Substitutions in a minibinder against bacterial 5-hydroxyisourate hydrolase

The target, 5-hydroxyisourate hydrolase: MSGITTHVLDTAKGKPGKGIQVTLEKKSGNEYQRIGGGKTNDDGRLPGLLADDHELESGIYRISFDTGSYYKSEGLKCFYPEASIVFEIENPTEHFHVPLLISGYGYSTYRGS

The starting binder: SAAARLRRARRAAAEYTKAIMYRVFGPENVQIVGGENGELKSVADVKRAFKATVEAFKENVKDPEKFKILLKLEKEALAFLDSQ

Computed backbone of the complex, before any changes:
């Protein structure tokens, strides 16, 4: 299991957010560098988001979801062309599950276990 | 009216979702952007979407006391939605 995982739920449809491009970045100085990503699977999960052997470090991370392309492919408008969550890891030995709930009117996240 | 009932249902679902997130996961672990889900066109759709959201929360709650809070709030929310 990688140290950072996510799960996307499309709350408008009450089902997983399938096929959503995810980008995971770590802040280095004033810039973000990509360390992982991919597209969510049929269950709205991305097991390959970050390599299993990736050693986490403390610091600031950003996970971004191309929700705009997702809604566009559904013929729907979304005010938020992407959903982006910035979070800080203080203890890199922990696991960080960062799910995303999306709709055309907003998004929310929480730190799961 | 039907429109008013739908607006109340959307608002209640959003408020209960936020309450569950804050009380179960903690406000420091929650980020919320935007407002209530205006895509939902019926109370039945609001209820379905809310249930799916709560099921996702249940997958991420291991503390039995927090799980009891989640179940209590879910029950209250569904009772309200069923009354609309």
């Amino acid at each position: 299991m990688s140290g950072i995982t996510t799960h996307v739920l499309d709350t408008a449809k009450g089902k997983p957010g399938k096929g959503i491009q995810v980008t995971l970045e770590k802040k280095s100085g004033n810039e973000y560098q990509r360390i992982g990503g991919g597209k969510t699977n049929d269950d709205g999960r991305l097991p390959g988001l970050l390599a299993d052997d990736h050693e986490l470090e403390s610091g600031i991370y950003r996970i971004s979801f191309d929700t705009g392309s997702y809604y566009k492919s559904e013929g729907l408008k979304c005010f938020y062309p992407e959903a982006s969550i910035v979070f800080e890891i203080e203890n890199p030995t922990e696991h960080f599950h960062v799910p995303l709930l999306i709709s055309g009117y907003g998004y929310s996240t929480y730190r799961g276990s | 009216s039907a429109a008013a009932r739908l607006r109340r249902a959307r608002r209640a679902a959003a408020e209960y979702t936020k309450a569950i997130m804050y009380r179960v996961f903690g406000p420091e672990n929650v980020q919320i952007v935007g407002g209530e889900n205006g895509e939902l066109k019926s109370v039945a759709d609001v209820k379905r979407a809310f249930k799916a959201t709560v099921e996702a929360f249940k997958e991420n709650v291991k503390d039995p006391e927090k799980f009891k809070i989640l179940l209590k709030l879910e029950k209250e929310a569904l009772a309200f939605l069923d009354s609309q």

Nothing here is measured; every structure and every effect on binding is a prediction.

Against the target, the p.Phe25Tyr + p.Phe57Ile mutant is predicted to perform worse than the incumbent, the best design so far, which at this point is the starting binder. Both original rings, in the binder's first and second helices respectively, lie against target Tyr110. Tyr25 keeps that contact and reaches target Arg111, while Ile57 keeps it but loses target Leu101. The backbone hydrogen bond from binder Gly35 to target Tyr105 also disappears. Either substitution could be responsible, and neither is kept.

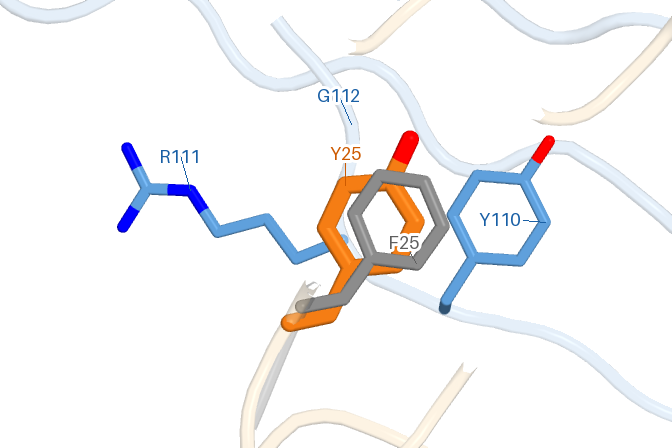
Position 25 in p.Phe25Tyr beside target Tyr110, Arg111 and Gly112, with the old side chain gray, the new one orange and target residues blue. The close-ups each come from a single predicted structure, whose polar contacts are dashed; only those that persist from model to model count as bonds in the text.

The p.Glu39Gly mutant looks, in the model, like neither a better nor a worse binder than the incumbent. From a binder loop, Glu39 touches target Ala12 and Tyr105 and hydrogen-bonds to the backbone of Gly104. Glycine only grazes Tyr105, so those contacts seem to contribute little overall. The incumbent stays.

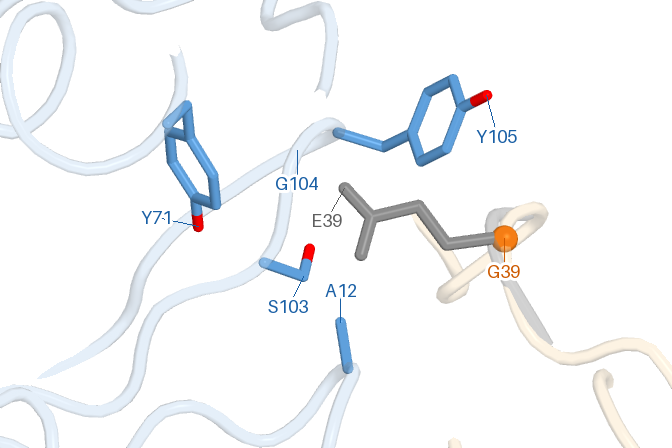
The site of p.Glu39Gly, with target Ala12, Gly104 and Tyr105.

The short version for p.Phe25Ile: much worse predicted binding. Phe25 rests against target Tyr110, but with isoleucine the binder cannot be placed reliably, so there are no new contacts to interpret. A shorter, branched side chain plausibly cannot replace the flat face of a phenyl ring here. Phe25 is retained.

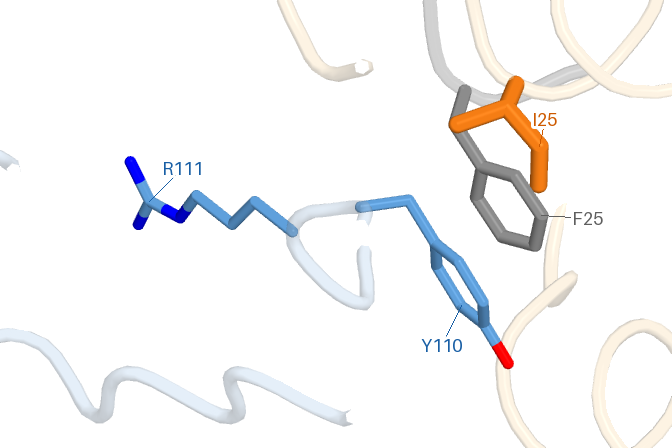
The p.Phe25Ile substitution near target Tyr110 and Arg111.

Carrying p.Gly38Asn, the modelled complex appears as stable as the incumbent's. This binder loop position only brushes target Tyr105, before and after. There is apparently room for an amide but no partner for it, and the substitution is left behind.

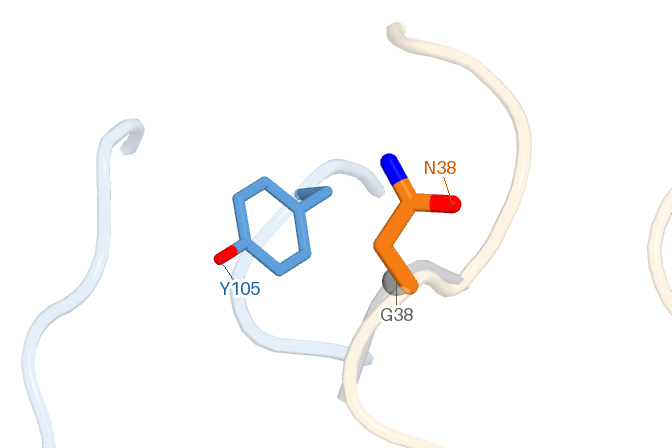
The p.Gly38Asn substitution next to target Tyr105.

Against the target, the p.Asn29Ile mutant is predicted to perform far worse than the incumbent. In its binder loop, Asn29 leans on target Arg111, and their backbones share a hydrogen bond. The mutant yields no trustworthy arrangement of the complex. Asparagine adopts turn conformations that isoleucine resists, so the loop may lose the shape that presents its backbone to the target. Asn29 stays.

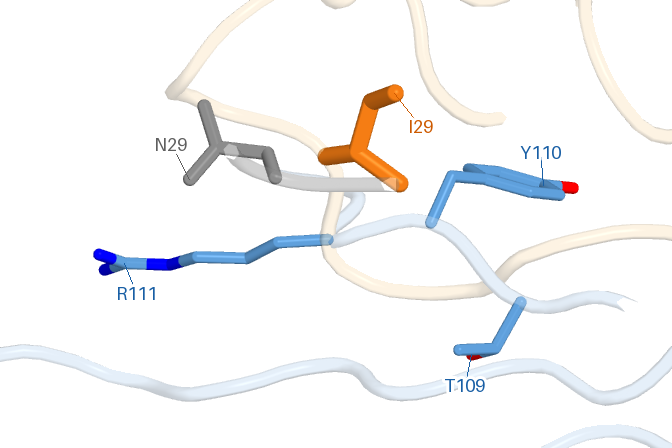
The p.Asn29Ile mutant laid onto the earlier design's pose, with target Thr109, Tyr110 and Arg111.

The p.Gly34Glu + p.Glu39Asp mutant looks like a worse binder than the incumbent in the prediction. Binder Gly34 skims target Tyr80, Tyr105 and Gly106, whereas Glu34 hydrogen-bonds to Tyr80 through its backbone. The shorter Asp39 keeps target Ala12 but loses Tyr105 and Gly104. Since removing the side chain at 39 is tolerated, suspicion falls on position 34, though this pair cannot settle the matter. Both are discarded.

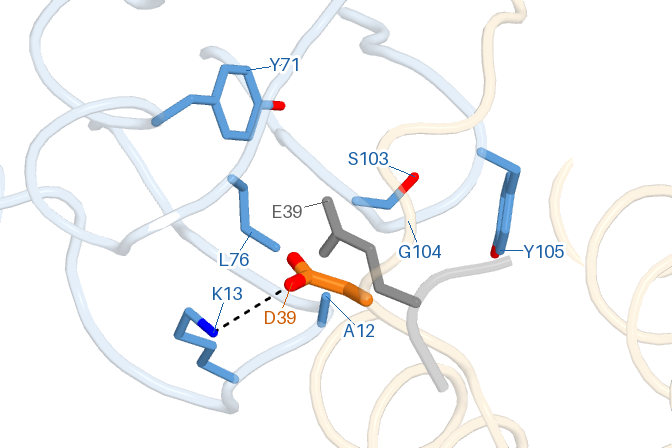
The p.Glu39Asp substitution near target Ala12, Gly104 and Tyr105.

The short version for p.Asn60Asp: better predicted binding. Asn60, in the binder's second helix, hydrogen-bonds to target Tyr110 and Ser113 and touches Gly112. Aspartate gives up the Gly112 contact in this model, but keeps those bonds, pairs its backbone with that of Ser113 and gains a hydrogen bond to target His97. A carboxylate is nearly the size of an amide and a stronger acceptor, which probably suits the neighbouring tyrosine and histidine. This mutant becomes the incumbent.

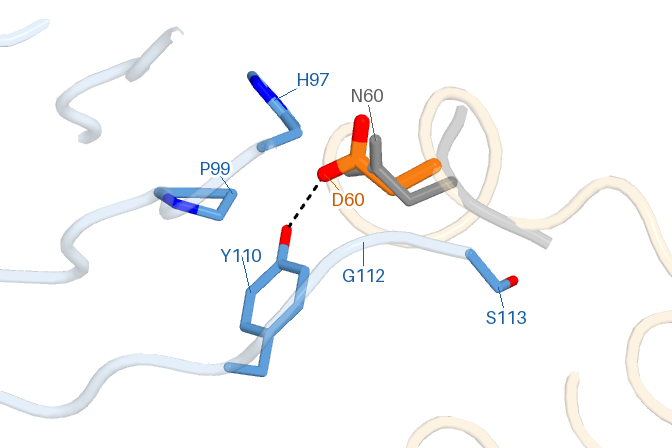
The p.Asn60Asp substitution among target His97, Tyr110, Gly112 and Ser113.

Carrying p.Val30Asp + p.Ala52Gly, the complex is predicted to be much less stable than the incumbent's. Val30, in the binder's strand, contacts target Tyr110, and Ala52, in the second helix, sits against target Gly14. The mutant's position on the target is too uncertain to read. Placing a charge at a nonpolar contact could be costly, as could loosening a helix with glycine, and the two effects cannot be separated. Neither is kept.

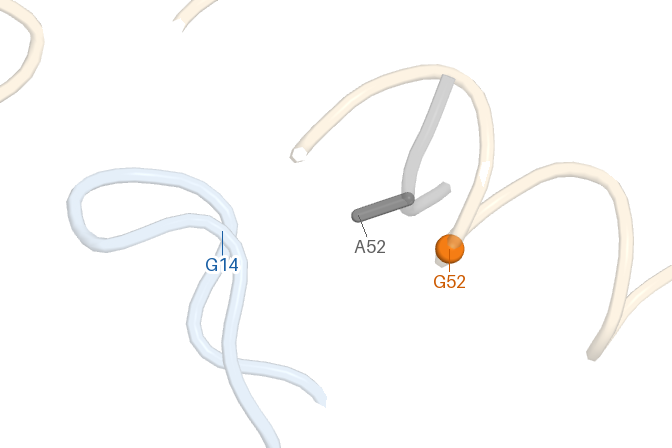
The site of p.Ala52Gly opposite target Gly14.

Against the target, the p.Phe25Lys + p.Ala56Leu mutant is expected to perform far worse than the incumbent. Lys25 still meets target Tyr110 but loses the contact that Phe25 makes with Gly112 in the incumbent. Ala56, in the second helix, scarcely reaches target Leu9 and Tyr110, while leucine engages His7 and Leu101 and bonds to Tyr110 through its backbone. Given the isoleucine result at 25, loss of the ring may outweigh these added contacts, but leucine is not tested alone. The incumbent stands.

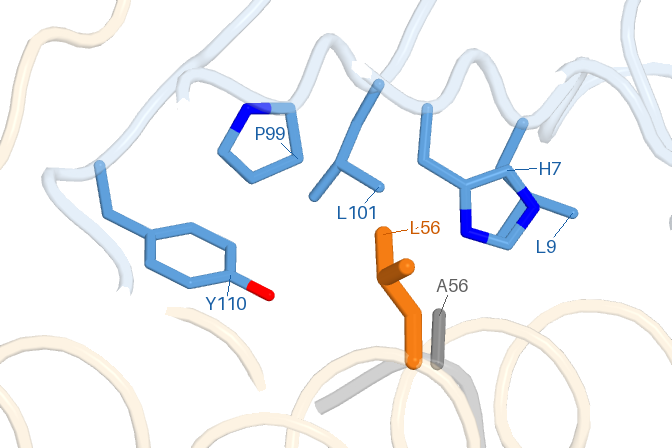
The p.Ala56Leu substitution facing target His7, Leu9, Leu101 and Tyr110.

The modelled p.Gly34Val mutant looks like a much worse binder than the incumbent. Both residues make only glancing contact with target Tyr80, Tyr105 and Gly106, so the contacts do not explain the drop. Position 34 lies between binder Val33 and Gly35, whose backbones bond to the target, and it may need glycine's conformational freedom. That would also fit the mutant containing Glu34. Glycine remains.

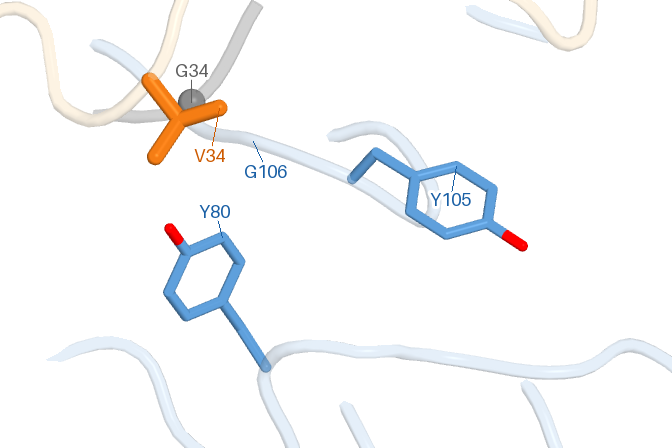
The p.Gly34Val substitution beside target Tyr80, Tyr105 and Gly106.

The short version for p.Val30His + p.Glu59His: worse predicted binding. His30 touches target Tyr110 as valine does. In the binder's second helix, Glu59 forms a salt bridge with target Arg45, which His59 hardly reaches. Losing that charge pair is a plausible cost, although the bulkier, more polar residue at 30 could contribute too. The pair is dropped.

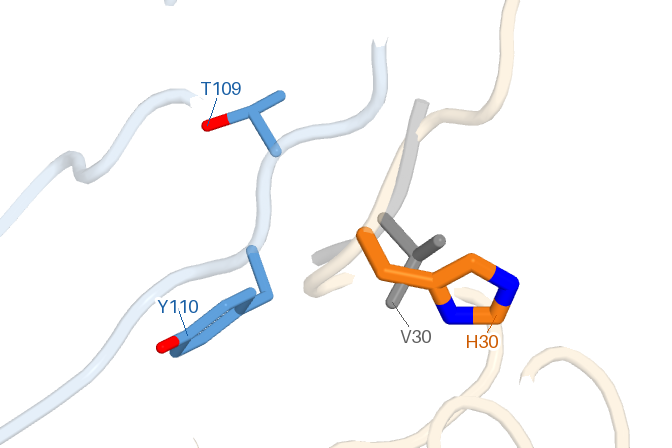
The p.Val30His substitution near target Thr109 and Tyr110.

Carrying p.Glu39Gln + p.Ala49Leu, the computed complex appears less stable than the incumbent's. Gln39 touches target Tyr105 in place of Ala12. In the second helix, Ala49 only just meets target Thr11, while leucine presses against Thr11 and Ala12. Binder Asn37 and Leu40 both lose Ala12, so leucine may be crowding this target loop, although glutamine's share is unknown. Neither substitution is adopted.

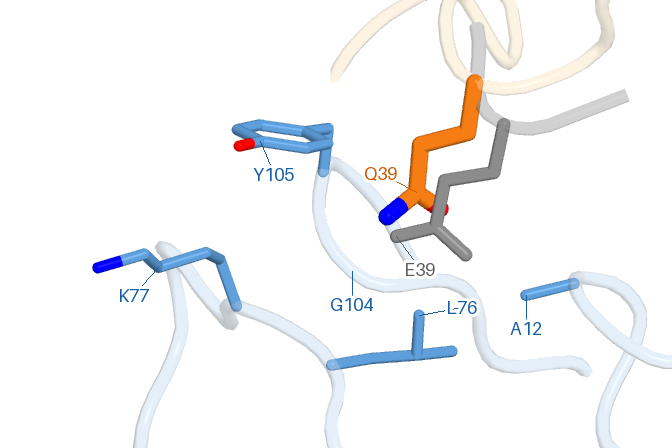
The p.Glu39Gln substitution near target Ala12, Gly104 and Tyr105.

Against the target, the p.Ala49Ser mutant is predicted to perform better than the incumbent. Serine turns alanine's marginal contact into a hydrogen bond with the backbone of target Thr11, although binder Asn37 loses touch with target Ala12. A small hydroxyl seems to satisfy a polar backbone group that neither alanine nor leucine can. The new incumbent carries Ser49 alongside Asp60.

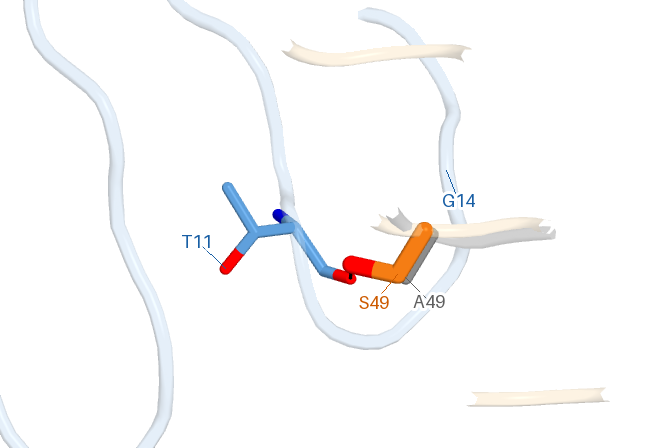
The p.Ala49Ser substitution with target Thr11 and Gly14.

The p.Ala56Phe + p.Phe57Ile mutant looks, in the model, like a much better binder than the incumbent. Where alanine makes little contact, Phe56 spreads across target His7, Val8, Leu9, Pro99 and Leu101. Ile57 keeps target Tyr110 and gives up Leu101. The new ring probably covers a largely hydrophobic patch, with the smaller neighbour perhaps making room. The gain belongs to the pair, since neither is tested alone, and both enter the incumbent.

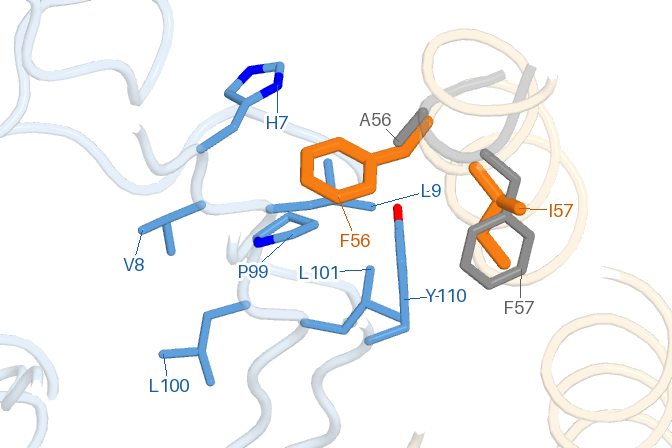
The p.Ala56Phe + p.Phe57Ile substitutions against target His7, Val8, Leu9, Pro99, Leu101 and Tyr110.

The short version for p.Gln31Val + p.Phe56Met: much worse predicted binding. In the binder's strand, Val31 preserves glutamine's backbone hydrogen bond to target Thr109 and adds packing against it. Met56 retains target His7, Leu9 and Leu101 but loses Val8 and Pro99, and the bond from binder Gly35 to target Tyr105 goes too. A flexible chain may cover the patch less well than a ring, though valine could share the blame. Both are rejected.

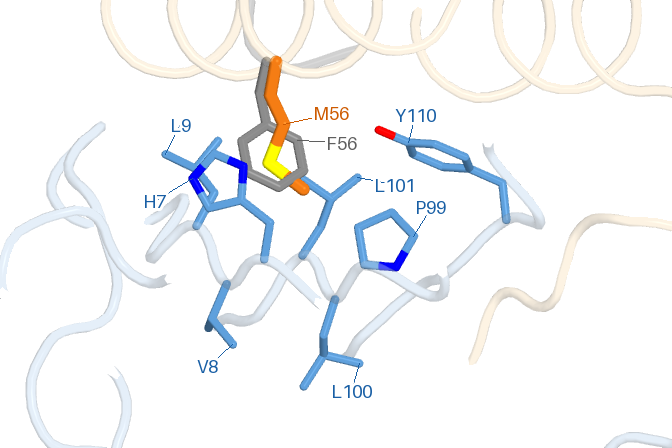
The p.Phe56Met substitution facing target His7, Val8, Leu9, Pro99 and Leu101.

Carrying p.Lys62Tyr, the modelled complex appears about as stable as the incumbent's. Lys62, in a binder loop, has only a faint contact with target Ser113, and tyrosine finds no consistent partner. This position seems too peripheral to matter, and lysine stays.

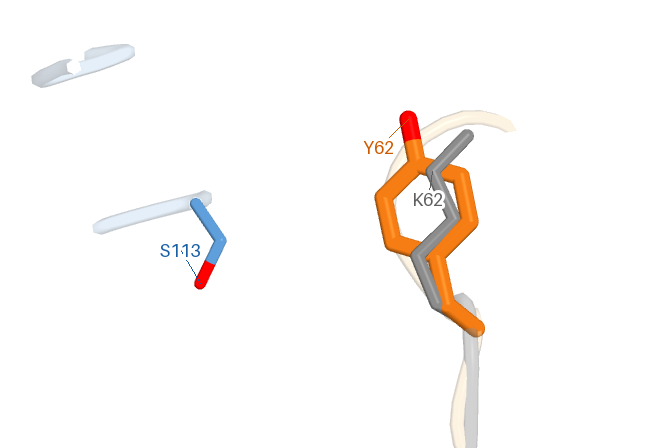
The p.Lys62Tyr substitution and target Ser113.

Against the target, the p.Ile57Met mutant is predicted to perform on par with the incumbent. Both side chains lie against target Tyr110, and an added hydrogen bond from binder Asp60 to the target's Ser113 backbone brings no evident benefit. With Phe56 next door, either nonpolar residue seems adequate. Ile57 is retained.

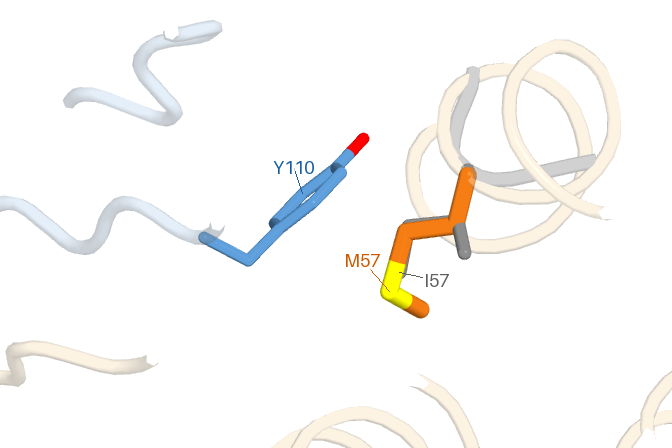
The p.Ile57Met substitution beside target Tyr110.

The p.Met21Thr mutant looks like neither a better nor a worse binder than the incumbent in the prediction. From the binder's first helix, Met21 reaches target Ser108 and Tyr110, while the shorter threonine reaches only Tyr110. The Ser108 contact therefore seems dispensable. The incumbent is unchanged.

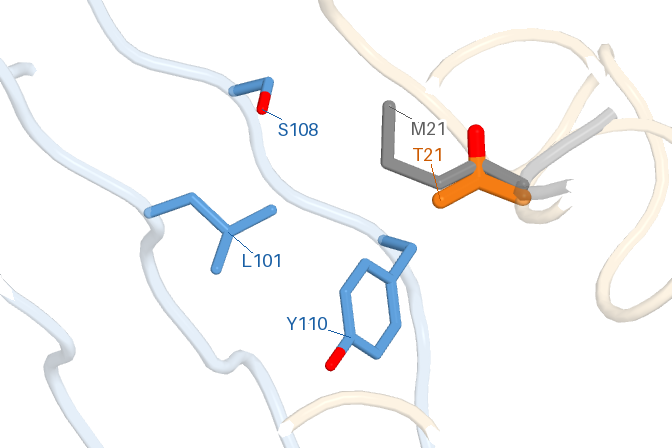
The p.Met21Thr substitution near target Leu101, Ser108 and Tyr110.

The best design overall carries p.Ala49Ser + p.Ala56Phe + p.Phe57Ile + p.Asn60Asp, all in the second helix. It is predicted to bind far better than the starting binder, and its interface is modelled with confidence.

The final binder: SAAARLRRARRAAAEYTKAIMYRVFGPENVQIVGGENGELKSVADVKRSFKATVEFIKEDVKDPEKFKILLKLEKEALAFLDSQ

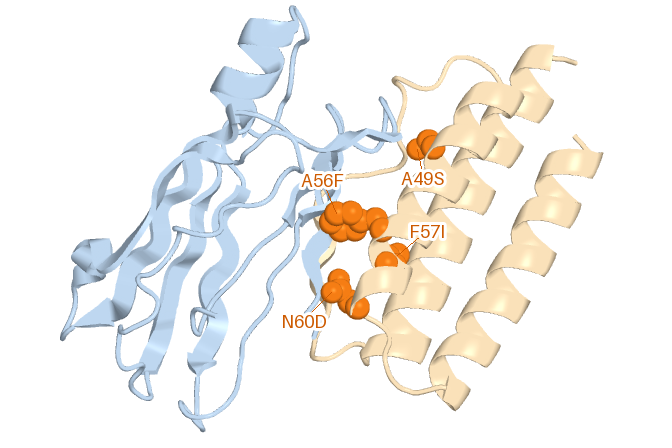
The whole final complex, with the target pale blue, the binder pale orange and side chains that differ from the start as orange spheres.

The predictions favor a second helix that matches the target's chemistry position by position. Binder Phe56, paired with isoleucine or methionine at 57, covers the target patch formed by His7, Val8, Leu9, Pro99 and Leu101. A small hydroxyl at 49 bonds to the backbone of target Thr11. A carboxylate at 60 bonds to target Tyr110, though its contact with His97 is absent from the final model. Binder Glu59 pairs with target Arg45 and is probably worth keeping.

They also favor preserving Phe25 against target Tyr110, and the binder segment from Asn29 to Gly35, whose backbone pairs with target Arg111, Thr109, Tyr107 and Tyr105. The clearest things to avoid are branched hydrophobic residues at binder positions 25, 29 and 34. Polar replacements for Val30, glycine at 52 and bulk at 49 are suspect, but only on the evidence of double mutants. Positions 21, 38, 39 and 62 each tolerate the single substitution tried there, with no predicted gain in binding.